# Greasy Patches and Charged Neighbors: A Helical Minibinder on an Epimerase/Dehydratase Domain

The target is an NAD-dependent epimerase/dehydratase domain-containing protein from Lactobacillaceae. The site considered here sets a familiar problem in recognition: nonpolar helix side chains lie close to charged and polar ones, beside loops that include a glycine. A binder must cover the greasy surface without leaving the polar groups poorly matched. Every structure and outcome below is computed, not measured; no experiment has tested them.

Target sequence: MTSKIILIGGNGYIGRSLTSAWAAIDPSAQFYVLSRSGHNQLEMPQIMNSAIDINDREAVSAEIPDQIDYIVDLVGRPEKDAATSIEVNDKPALLMKFLAETHHAKAMGFIGGRLGAKAFVNTKRTLIGQLQASSVPLAVVEPTLVYGADRQDSMTKMVPLLKIFGAVFPNMKPVKVETVVDELLTKLLQY

Starting binder, 63 residues: SLKEELKKLLKKYEPKVTNPEMRKGFRELHRLVDNFDDSPEDENAMEVLKSMLEYYFEEIKKQ

Co-folded model of the target and the binder:
Amino acid sequence: MTSKIILIGGNGYIGRSLTSAWAAIDPSAQFYVLSRSGHNQLEMPQIMNSAIDINDREAVSAEIPDQIDYIVDLVGRPEKDAATSIEVNDKPALLMKFLAETHHAKAMGFIGGRLGAKAFVNTKRTLIGQLQASSVPLAVVEPTLVYGADRQDSMTKMVPLLKIFGAVFPNMKPVKVETVVDELLTKLLQY
Amino acid sequence: SLKEELKKLLKKYEPKVTNPEMRKGFRELHRLVDNFDDSPEDENAMEVLKSMLEYYFEEIKKQ
């Protein structure tokens, strides 16, 4: 029995780590990675990349199996423009919910967040509530600052500082990407 | 600007910090904030930092 896993935006920073961790524990798993570009730095025979407009549900359904086991939404970023935020945050999450329900997934996966622009944090919180209303179980993780692997940005510069704050307030500690994906995977696979 | 907002937050709450490690952290925050620019990457980092400071200040109020 081969697990069929849909990763919306699975070609990104967290998605590559999640794919690698998952393939290591289930070498027969098939990953259907949906993204606008179809480009993925991670190259593995288990990965099927599709360049796709997630608003075209017929095209999306044509690129995935009729029955899926897990689906994870890994798309999203802070956006000041509300309409753009809906396009990049809300619509991928709601596409995940629709596909999970219509393709009878065992569980959905989602990454919230506890730090960042208030509008973005609130958007993620609202989406978690909408996803929890589904008949399909939701595995969610809500990390602080995620760091490690190939991340080389301004967030990486903040890690030493957040470790100092984390020594006083442990729930504000930065978290390695491997820890985030292992936690999400553990939650998903219990279903 | 978000940089100036951060500097004002630091000045407002730094005198209320009594934990020695947190005082050290605030000194490092000043250096970090001074080096940020207007790039989208640095703006996102400053939003994360602002969130963390707001959380810390709310925890101080509970004391």
């Amino acid at each position: 029995m081969t697990s069929k896993i849909i990763l919306i935006g699975g070609n990104g920073y967290i998605g590559r780590s999640l794919t690698s961790a998952w393939a290591a524990i289930d070498p027969s798993a098939q990953f259907y990675v949906l993204s606008r570009s179809g480009h993925n730095q991670l190259e593995m025979p288990q990965i099927m990349n599709s360049a796709i407009d997630i608003n075209d549900r017929e095209a999306v359904s044509a690129e995935i199996p009729d029955q899926i086991d897990y689906i994870v939404d890994l798309v999203g970023r802070p956006e000041k423009d509300a309409a753009t935020s809906i396009e990049v945050n809300d619509k991928p999450a709601l596409l995940m919910k629709f596909l999970a329900e219509t393709h009878h997934a065992k569980a959905m996966g989602f990454i919230g967040g506890r730090l960042g622009a208030k509008a973005f944090v609130n958007t993620k919180r609202t989406l978690i509530g909408q996803l929890q209303a589904s008949s399909v179980p939701l595995a969610v993780v809500e990390p602080t600052l995620v760091y490690g692997a190939d991340r080389q940005d301004s967030m990486t510069k903040m890690v030493p500082l957040l470790k100092i704050f984390g020594a006083v307030f442990p729930n504000m500690k930065p978290v390695k990407v491997e820890t985030v994906v292992d936690e999400l995977l553990t939650k998903l696979l219990q279903y | 600007s978000l940089k100036e907002e951060l500097k004002k937050l630091l000045k407002k709450y730094e005198p209320k910090v009594t934990n020695p490690e947190m005082r050290k952290g605030f000194r490092e925050l000043h250096r970090l904030v001074d080096n940020f620019d207007d790039s989208p990457e640095d703006e996102n980092a400053m939003e994360v930092l602002k969130s963390m400071l707001e959380y810390y200040f709310e925890e101080i109020k509970k004391q």

On the target, the nonpolar helix residues include M158, L161, L162, F165, V168 and M172. K80, S154, K157 and N171 supply polarity, and L115, G116 and A117 belong to a loop. The binder meets this site with its second and third helices. M22, F26 and L29 on helix 2 touch the greasy residues, while helix 3 mixes nonpolar contacts with polar ones, including a salt bridge from E43 to the target's K80.

## Trial 1: M to F at position 52

M52 sits on helix 3, against the target's L162 and F165. The swap is predicted to stabilize the complex, and F52 enters the template. The new ring keeps both contacts and adds L115 and M172. A likely reason is that the aromatic side chain offers more nonpolar surface to a greasy neighborhood.

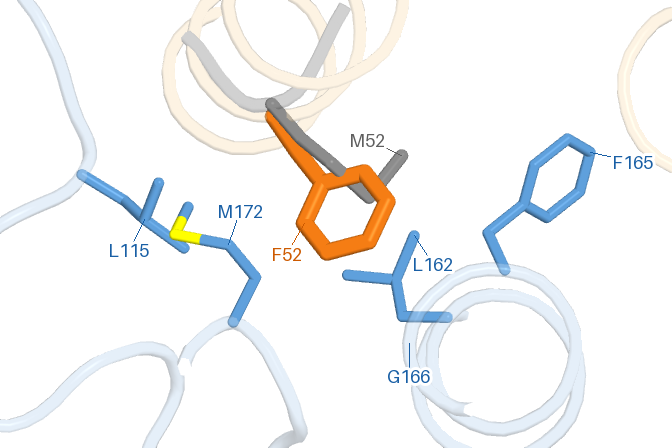
M52F on the binder, with target residues L115, L162, F165, G166 and M172; the old side chain is gray, the new one orange and the target's residues blue. The close-ups each come from a single predicted structure, whose polar contacts are dashed; the discussion ignores those that don't recur across predictions.

## Trial 2: D to Q at position 42, N to M at 44, E to V at 47, S to Y at 51

All four residues are on helix 3. D42 hydrogen-bonds to the target's S154, N44 touches P78 and M155, and E47 lies against G116 and A117. S51 touches L115 and hydrogen-bonds to the backbone of G116. Together the swaps are predicted to destabilize the complex severely, so the template stands. The model finds no reliable placement for this variant, leaving no new contacts to interpret. The much larger tyrosine beside G116 may contribute, but the four effects cannot be separated.

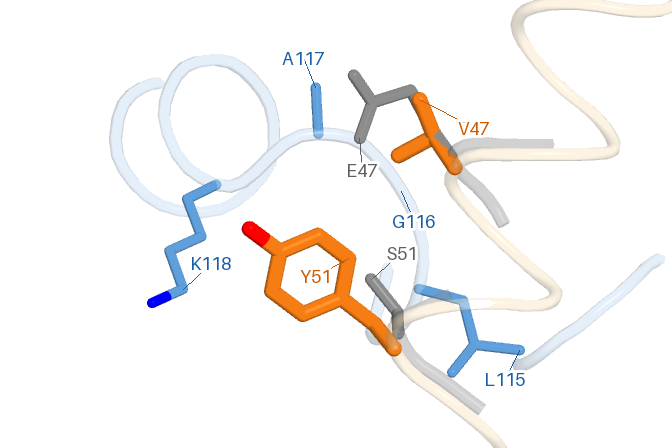
S51Y and E47V laid onto the earlier design's pose, near target residues L115, G116, A117 and K118.

## Trial 3: Y to F at position 55

Y55, on helix 3, rests against the target's M172 in the current template. Removing its hydroxyl is predicted to leave binding about unchanged, and the template keeps tyrosine. F55 holds the same M172 contact, which suggests that the ring, rather than the hydroxyl, matters in this pose.

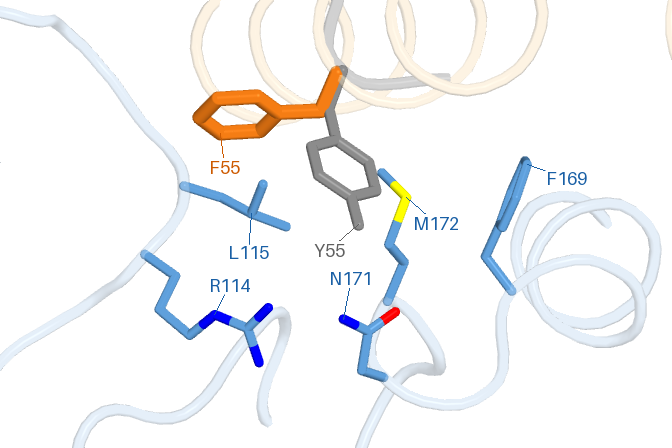
Y55F, with target residues R114, L115, F169, N171 and M172.

## Trial 4: E to F at position 28, E to N at 41, D to Y at 42, L to W at 49

E28, on helix 2, touches the target's L161. On helix 3, E41 contacts D153 and S154 and hydrogen-bonds to S154, despite sitting near the like charge of D153. D42 also hydrogen-bonds to S154, and L49 meets M158. This group is predicted to diminish binding drastically, and none of it is carried forward. Again no dependable pose emerges. Three of the new side chains are bulky aromatics, so crowding is possible, though no single swap can be blamed.

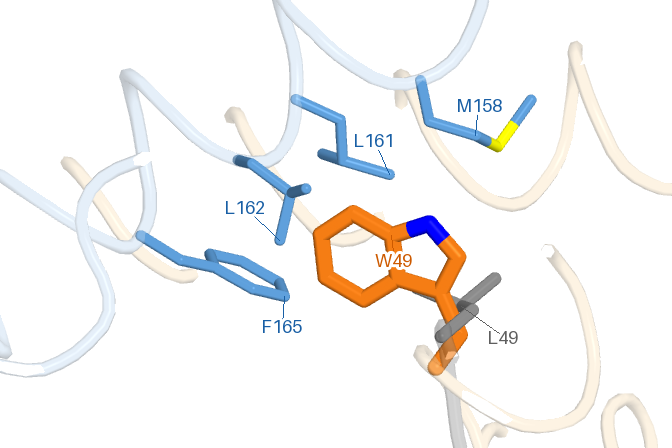
L49W, with target residues M158, L161, L162 and F165.

## Trial 5: E to L at position 41

This trial isolates E41 and its hydrogen bonds to S154, including one to that residue's backbone. Leucine is predicted to destabilize the complex by a large margin, and E41 stays in the template. L41 still touches S154 and reaches M158, but it cannot replace the hydrogen bonds. Their loss is the likely cost, even though leucine also removes the like charge near D153.

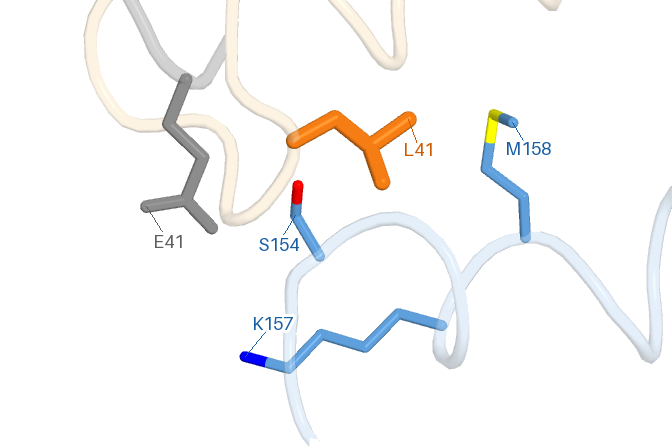
E41L, with the old binder laid onto the new pose, near target residues S154, K157 and M158.

## Trial 6: E to T at position 21, M to I at 22, N to F at 44, I to A at 60

On helix 2, E21 has no steady target contact and M22 touches F165. On helix 3, N44 meets P78 and M155, while I60 lies against F169. The combination is predicted to boost binding strongly, and all four swaps join the template. T21 now touches I164 and V168, and I22 reaches F165, V168 and F169. F44 and A60 make only light contact. The broader nonpolar contact from helix 2 probably helps, but the trial does not divide the credit.

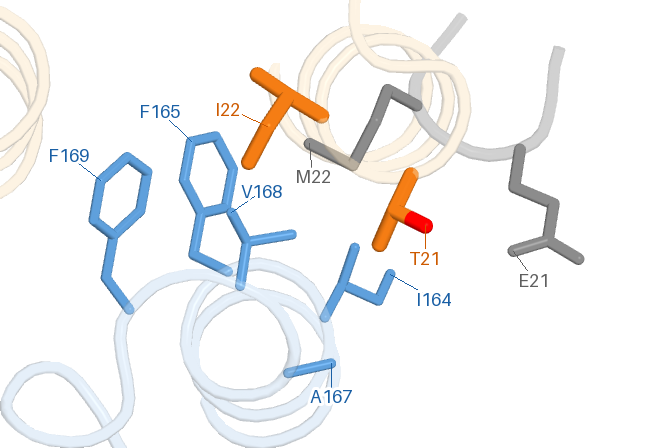
M22I and E21T, with target residues I164, F165, A167, V168 and F169.

## Trial 7: K to M at position 24, G to H at 25, A to L at 60

K24 touches the target's I164. G25, also on helix 2, grazes L161, I164 and F165, and A60 on helix 3 grazes F169. These swaps are predicted to diminish binding, so the template is unchanged. H25 gains firm contact with L161 and I164, and L60 with F169, but M24 loses I164 and T21 loses both of its contacts. The added bulk may disturb neighboring contacts; which swap does so is unresolved.

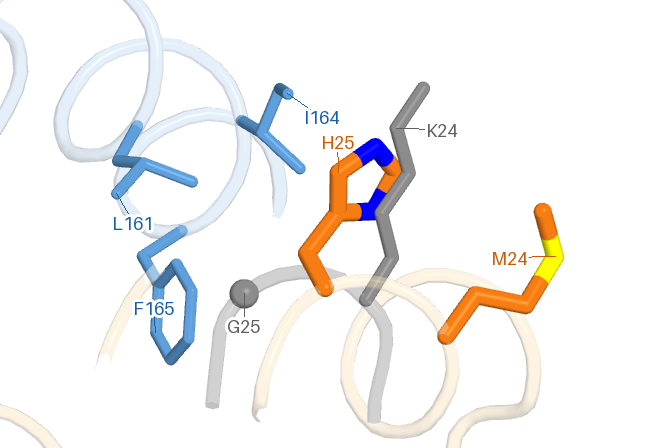
G25H and K24M, with the old binder laid onto the new pose, near target residues L161, I164 and F165.

## Trial 8: E to M at position 47, V to F at 48, Y to M at 55

On helix 3, E47 touches A117 and V48 meets L115, M155 and M158. Y55 contacts R114 and M172 and hydrogen-bonds to R114 and N171. The trio is predicted to stabilize the complex, and it becomes part of the template. F48 keeps its old contacts and adds G116, L145 and L162. M47 stays on A117, while M55 gives up the hydrogen bonds and touches L115 and M172. The larger aromatic surface of F48 may outweigh the lost polar contacts, though the swaps were not tested apart.

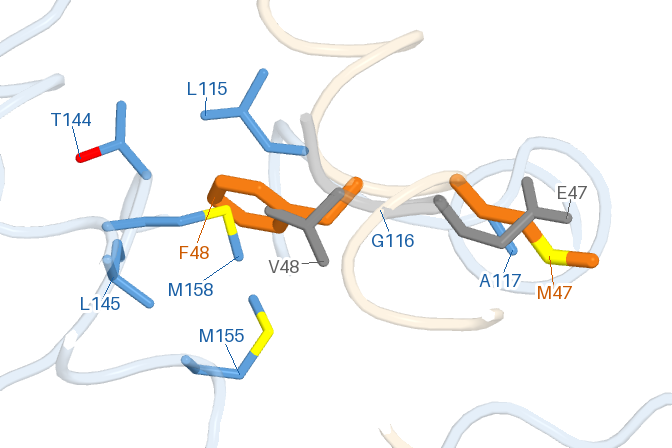
V48F and E47M, with target residues L115, G116, A117, T144, L145, M155 and M158.

## Trial 9: L to V at position 32, E to D at 41, F to M at 52, Y to E at 56

L32, on helix 2, touches K157 and L161. On helix 3, E41 hydrogen-bonds to the backbone of S154, F52 spans L161, L162, F165 and M172, and Y56 meets F165, F169 and M172. A large loss is predicted: the group should destabilize the complex, and the template stays put. D41 retains hydrogen bonds to S154. M52 loses L161 and F165, and E56 loses F165 while gaining a hydrogen bond to N171. Less aromatic surface against F165 is a plausible cause, not an isolated one.

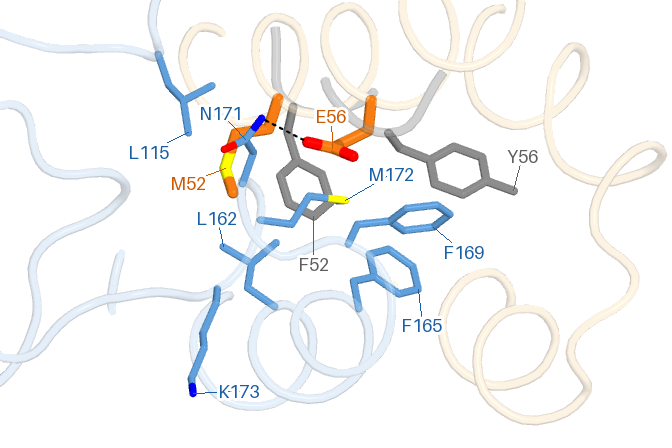
F52M and Y56E, with target residues L115, L162, F165, F169, N171, M172 and K173.

## Trial 10: P to D at position 40

P40, at helix 3, has no steady contact with the target. Aspartate is predicted to make little difference to binding, and proline remains in the template. D40 does form a salt bridge with the target's K80. Since E43 already pairs with that lysine, a second acid may add little.

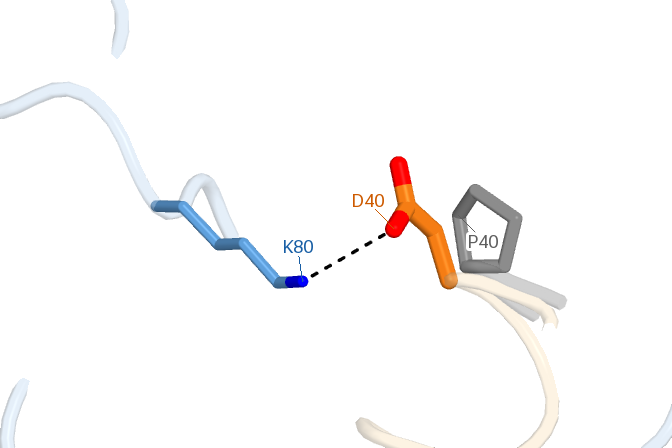
P40D, with target residue K80.

## Trial 11: E to K at position 41

E41 contacts S154 and hydrogen-bonds to its backbone. Lysine is predicted to diminish binding, and the template keeps glutamate. K41 only grazes S154, and neighboring D42 loses its own hydrogen bond there. Those lost polar contacts probably outweigh any attraction between lysine and the target's D153.

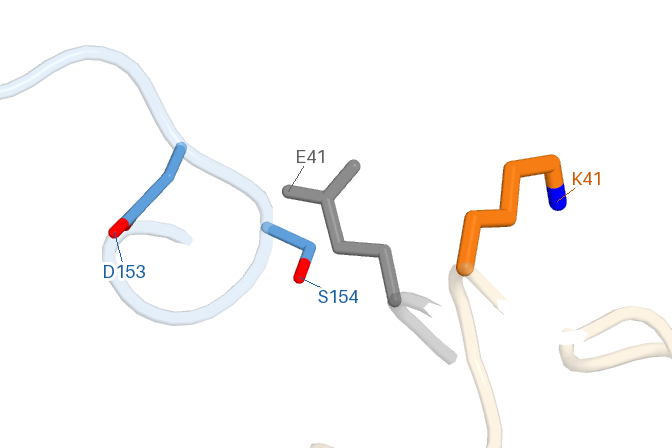
E41K, with target residues D153 and S154.

## Trial 12: G to N at position 25, M to W at 55, Q to V at 63

G25 lightly touches L161, I164 and F165. M55 meets L115 and M172, and Q63, in the loop after helix 3, touches F169. The group is predicted to destabilize the complex heavily and is not carried forward. N25 contacts I164, W55 trades L115 for N171, and V63 loses F169. Tryptophan's size may be a poor fit at position 55, but the other swaps could share the cost.

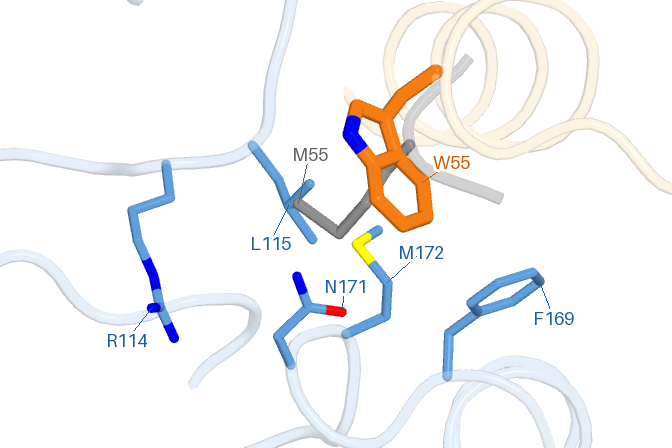
M55W, with target residues R114, L115, F169, N171 and M172.

## Trial 13: M to L at position 47

M47 touches the target's A117. Leucine is predicted to leave binding essentially level, so methionine stays in the template. L47 makes the same contact, as might be expected of two nonpolar side chains of similar size.

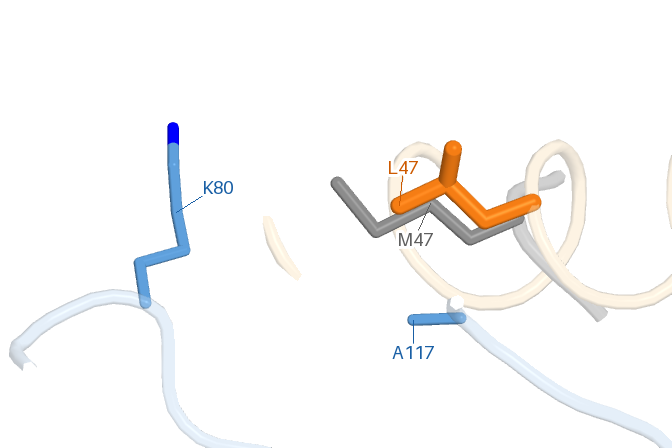
M47L, with target residues K80 and A117.

## Trial 14: F to M at position 36, P to D at 40, A to D at 45, M to L at 46

F36, in the loop before helix 3, touches K157. A45 lightly meets S154, M155 and M158, while P40 and M46 have no steady contact. Together the swaps are predicted to boost binding, and all four are carried forward. D45 forms a salt bridge with K157 and a hydrogen bond to S154, while D40 pairs with K80. E41 and D42 lose their contacts with S154. The opposite charges of D45 and K157 offer a likely reason; P40D alone made little difference, but its effect within this group is unknown.

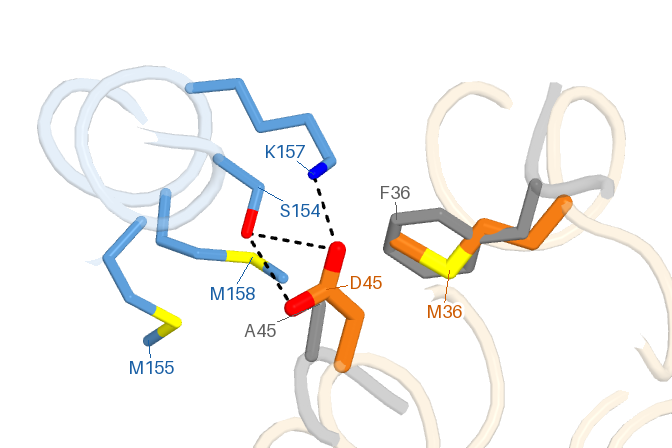
A45D and F36M, with target residues S154, M155, K157 and M158.

## Trial 15: V to A at position 17, R to Q at 23, E to I at 43

V17 and R23 have no steady target contact, whereas E43 forms a salt bridge with K80. The set is predicted to keep binding about level, and the template is retained. I43 only grazes K80. D40 may compensate by still pairing with that lysine.

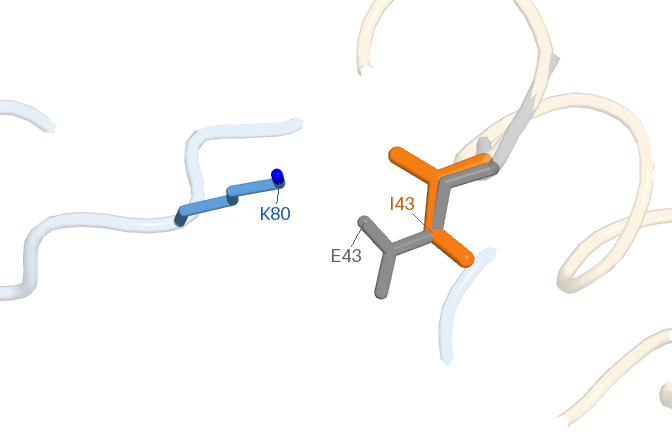
E43I, with target residue K80.

## The final design

The best design is the template from trial 14, predicted to bind far more strongly than the start.

Final binder: SLKEELKKLLKKYEPKVTNPTIRKGFRELHRLVDNMDDSDEDEFDLMFLKSFLEMYFEEAKKQ

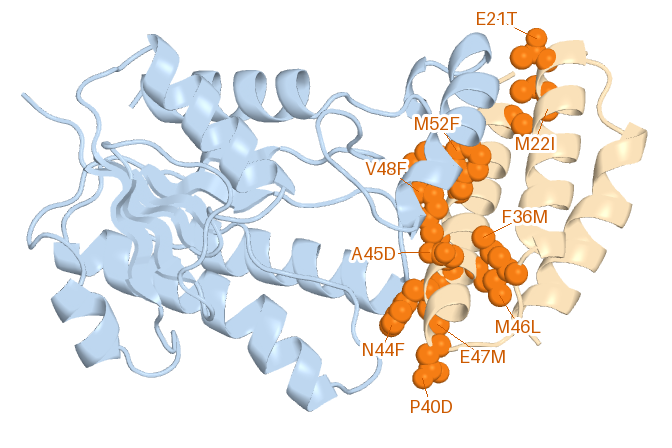
The whole final complex, with the target pale blue, the binder pale orange and the side chains that differ from the start shown as orange spheres.

## What this target wants from a binder

The predictions favor a broad nonpolar face on helix 3. Phenylalanine at position 52 has the clearest support: it helps alone, and returning to methionine occurs in a losing group. F48 reaches L115, L145, M155, M158 and L162, but its benefit was seen only alongside other swaps. Position 47 accepts methionine or leucine against A117. Position 55 tolerates tyrosine or phenylalanine in the early template and methionine later; tryptophan appears only in a losing group. An aromatic residue at position 56 suits F165 and F169, though its replacement was never tested alone.

From helix 2, T21 and I22 extend the greasy contact to I164, V168 and F169, again with shared credit. F26 and L29 touch the target's nonpolar helix residues and were never varied.

Polar residues seem to pay where they have a definite partner. An acid at position 40 or 43 can pair with K80, and one may be enough. D45 matches K157 and S154. At position 41, leucine and lysine each lose when tried alone, favoring glutamate; yet E41 no longer touches S154 once D45 is present, so its value in the final design is uncertain.

The predictions also advise caution about bulk. Larger residues at positions 25, 49 and 51 appear only in losing groups, and so does leucine in place of A60. These are warnings rather than isolated effects. The safest reading is to widen nonpolar contact where the target is greasy, give its charged groups opposite charges, and keep small residues where space may be tight.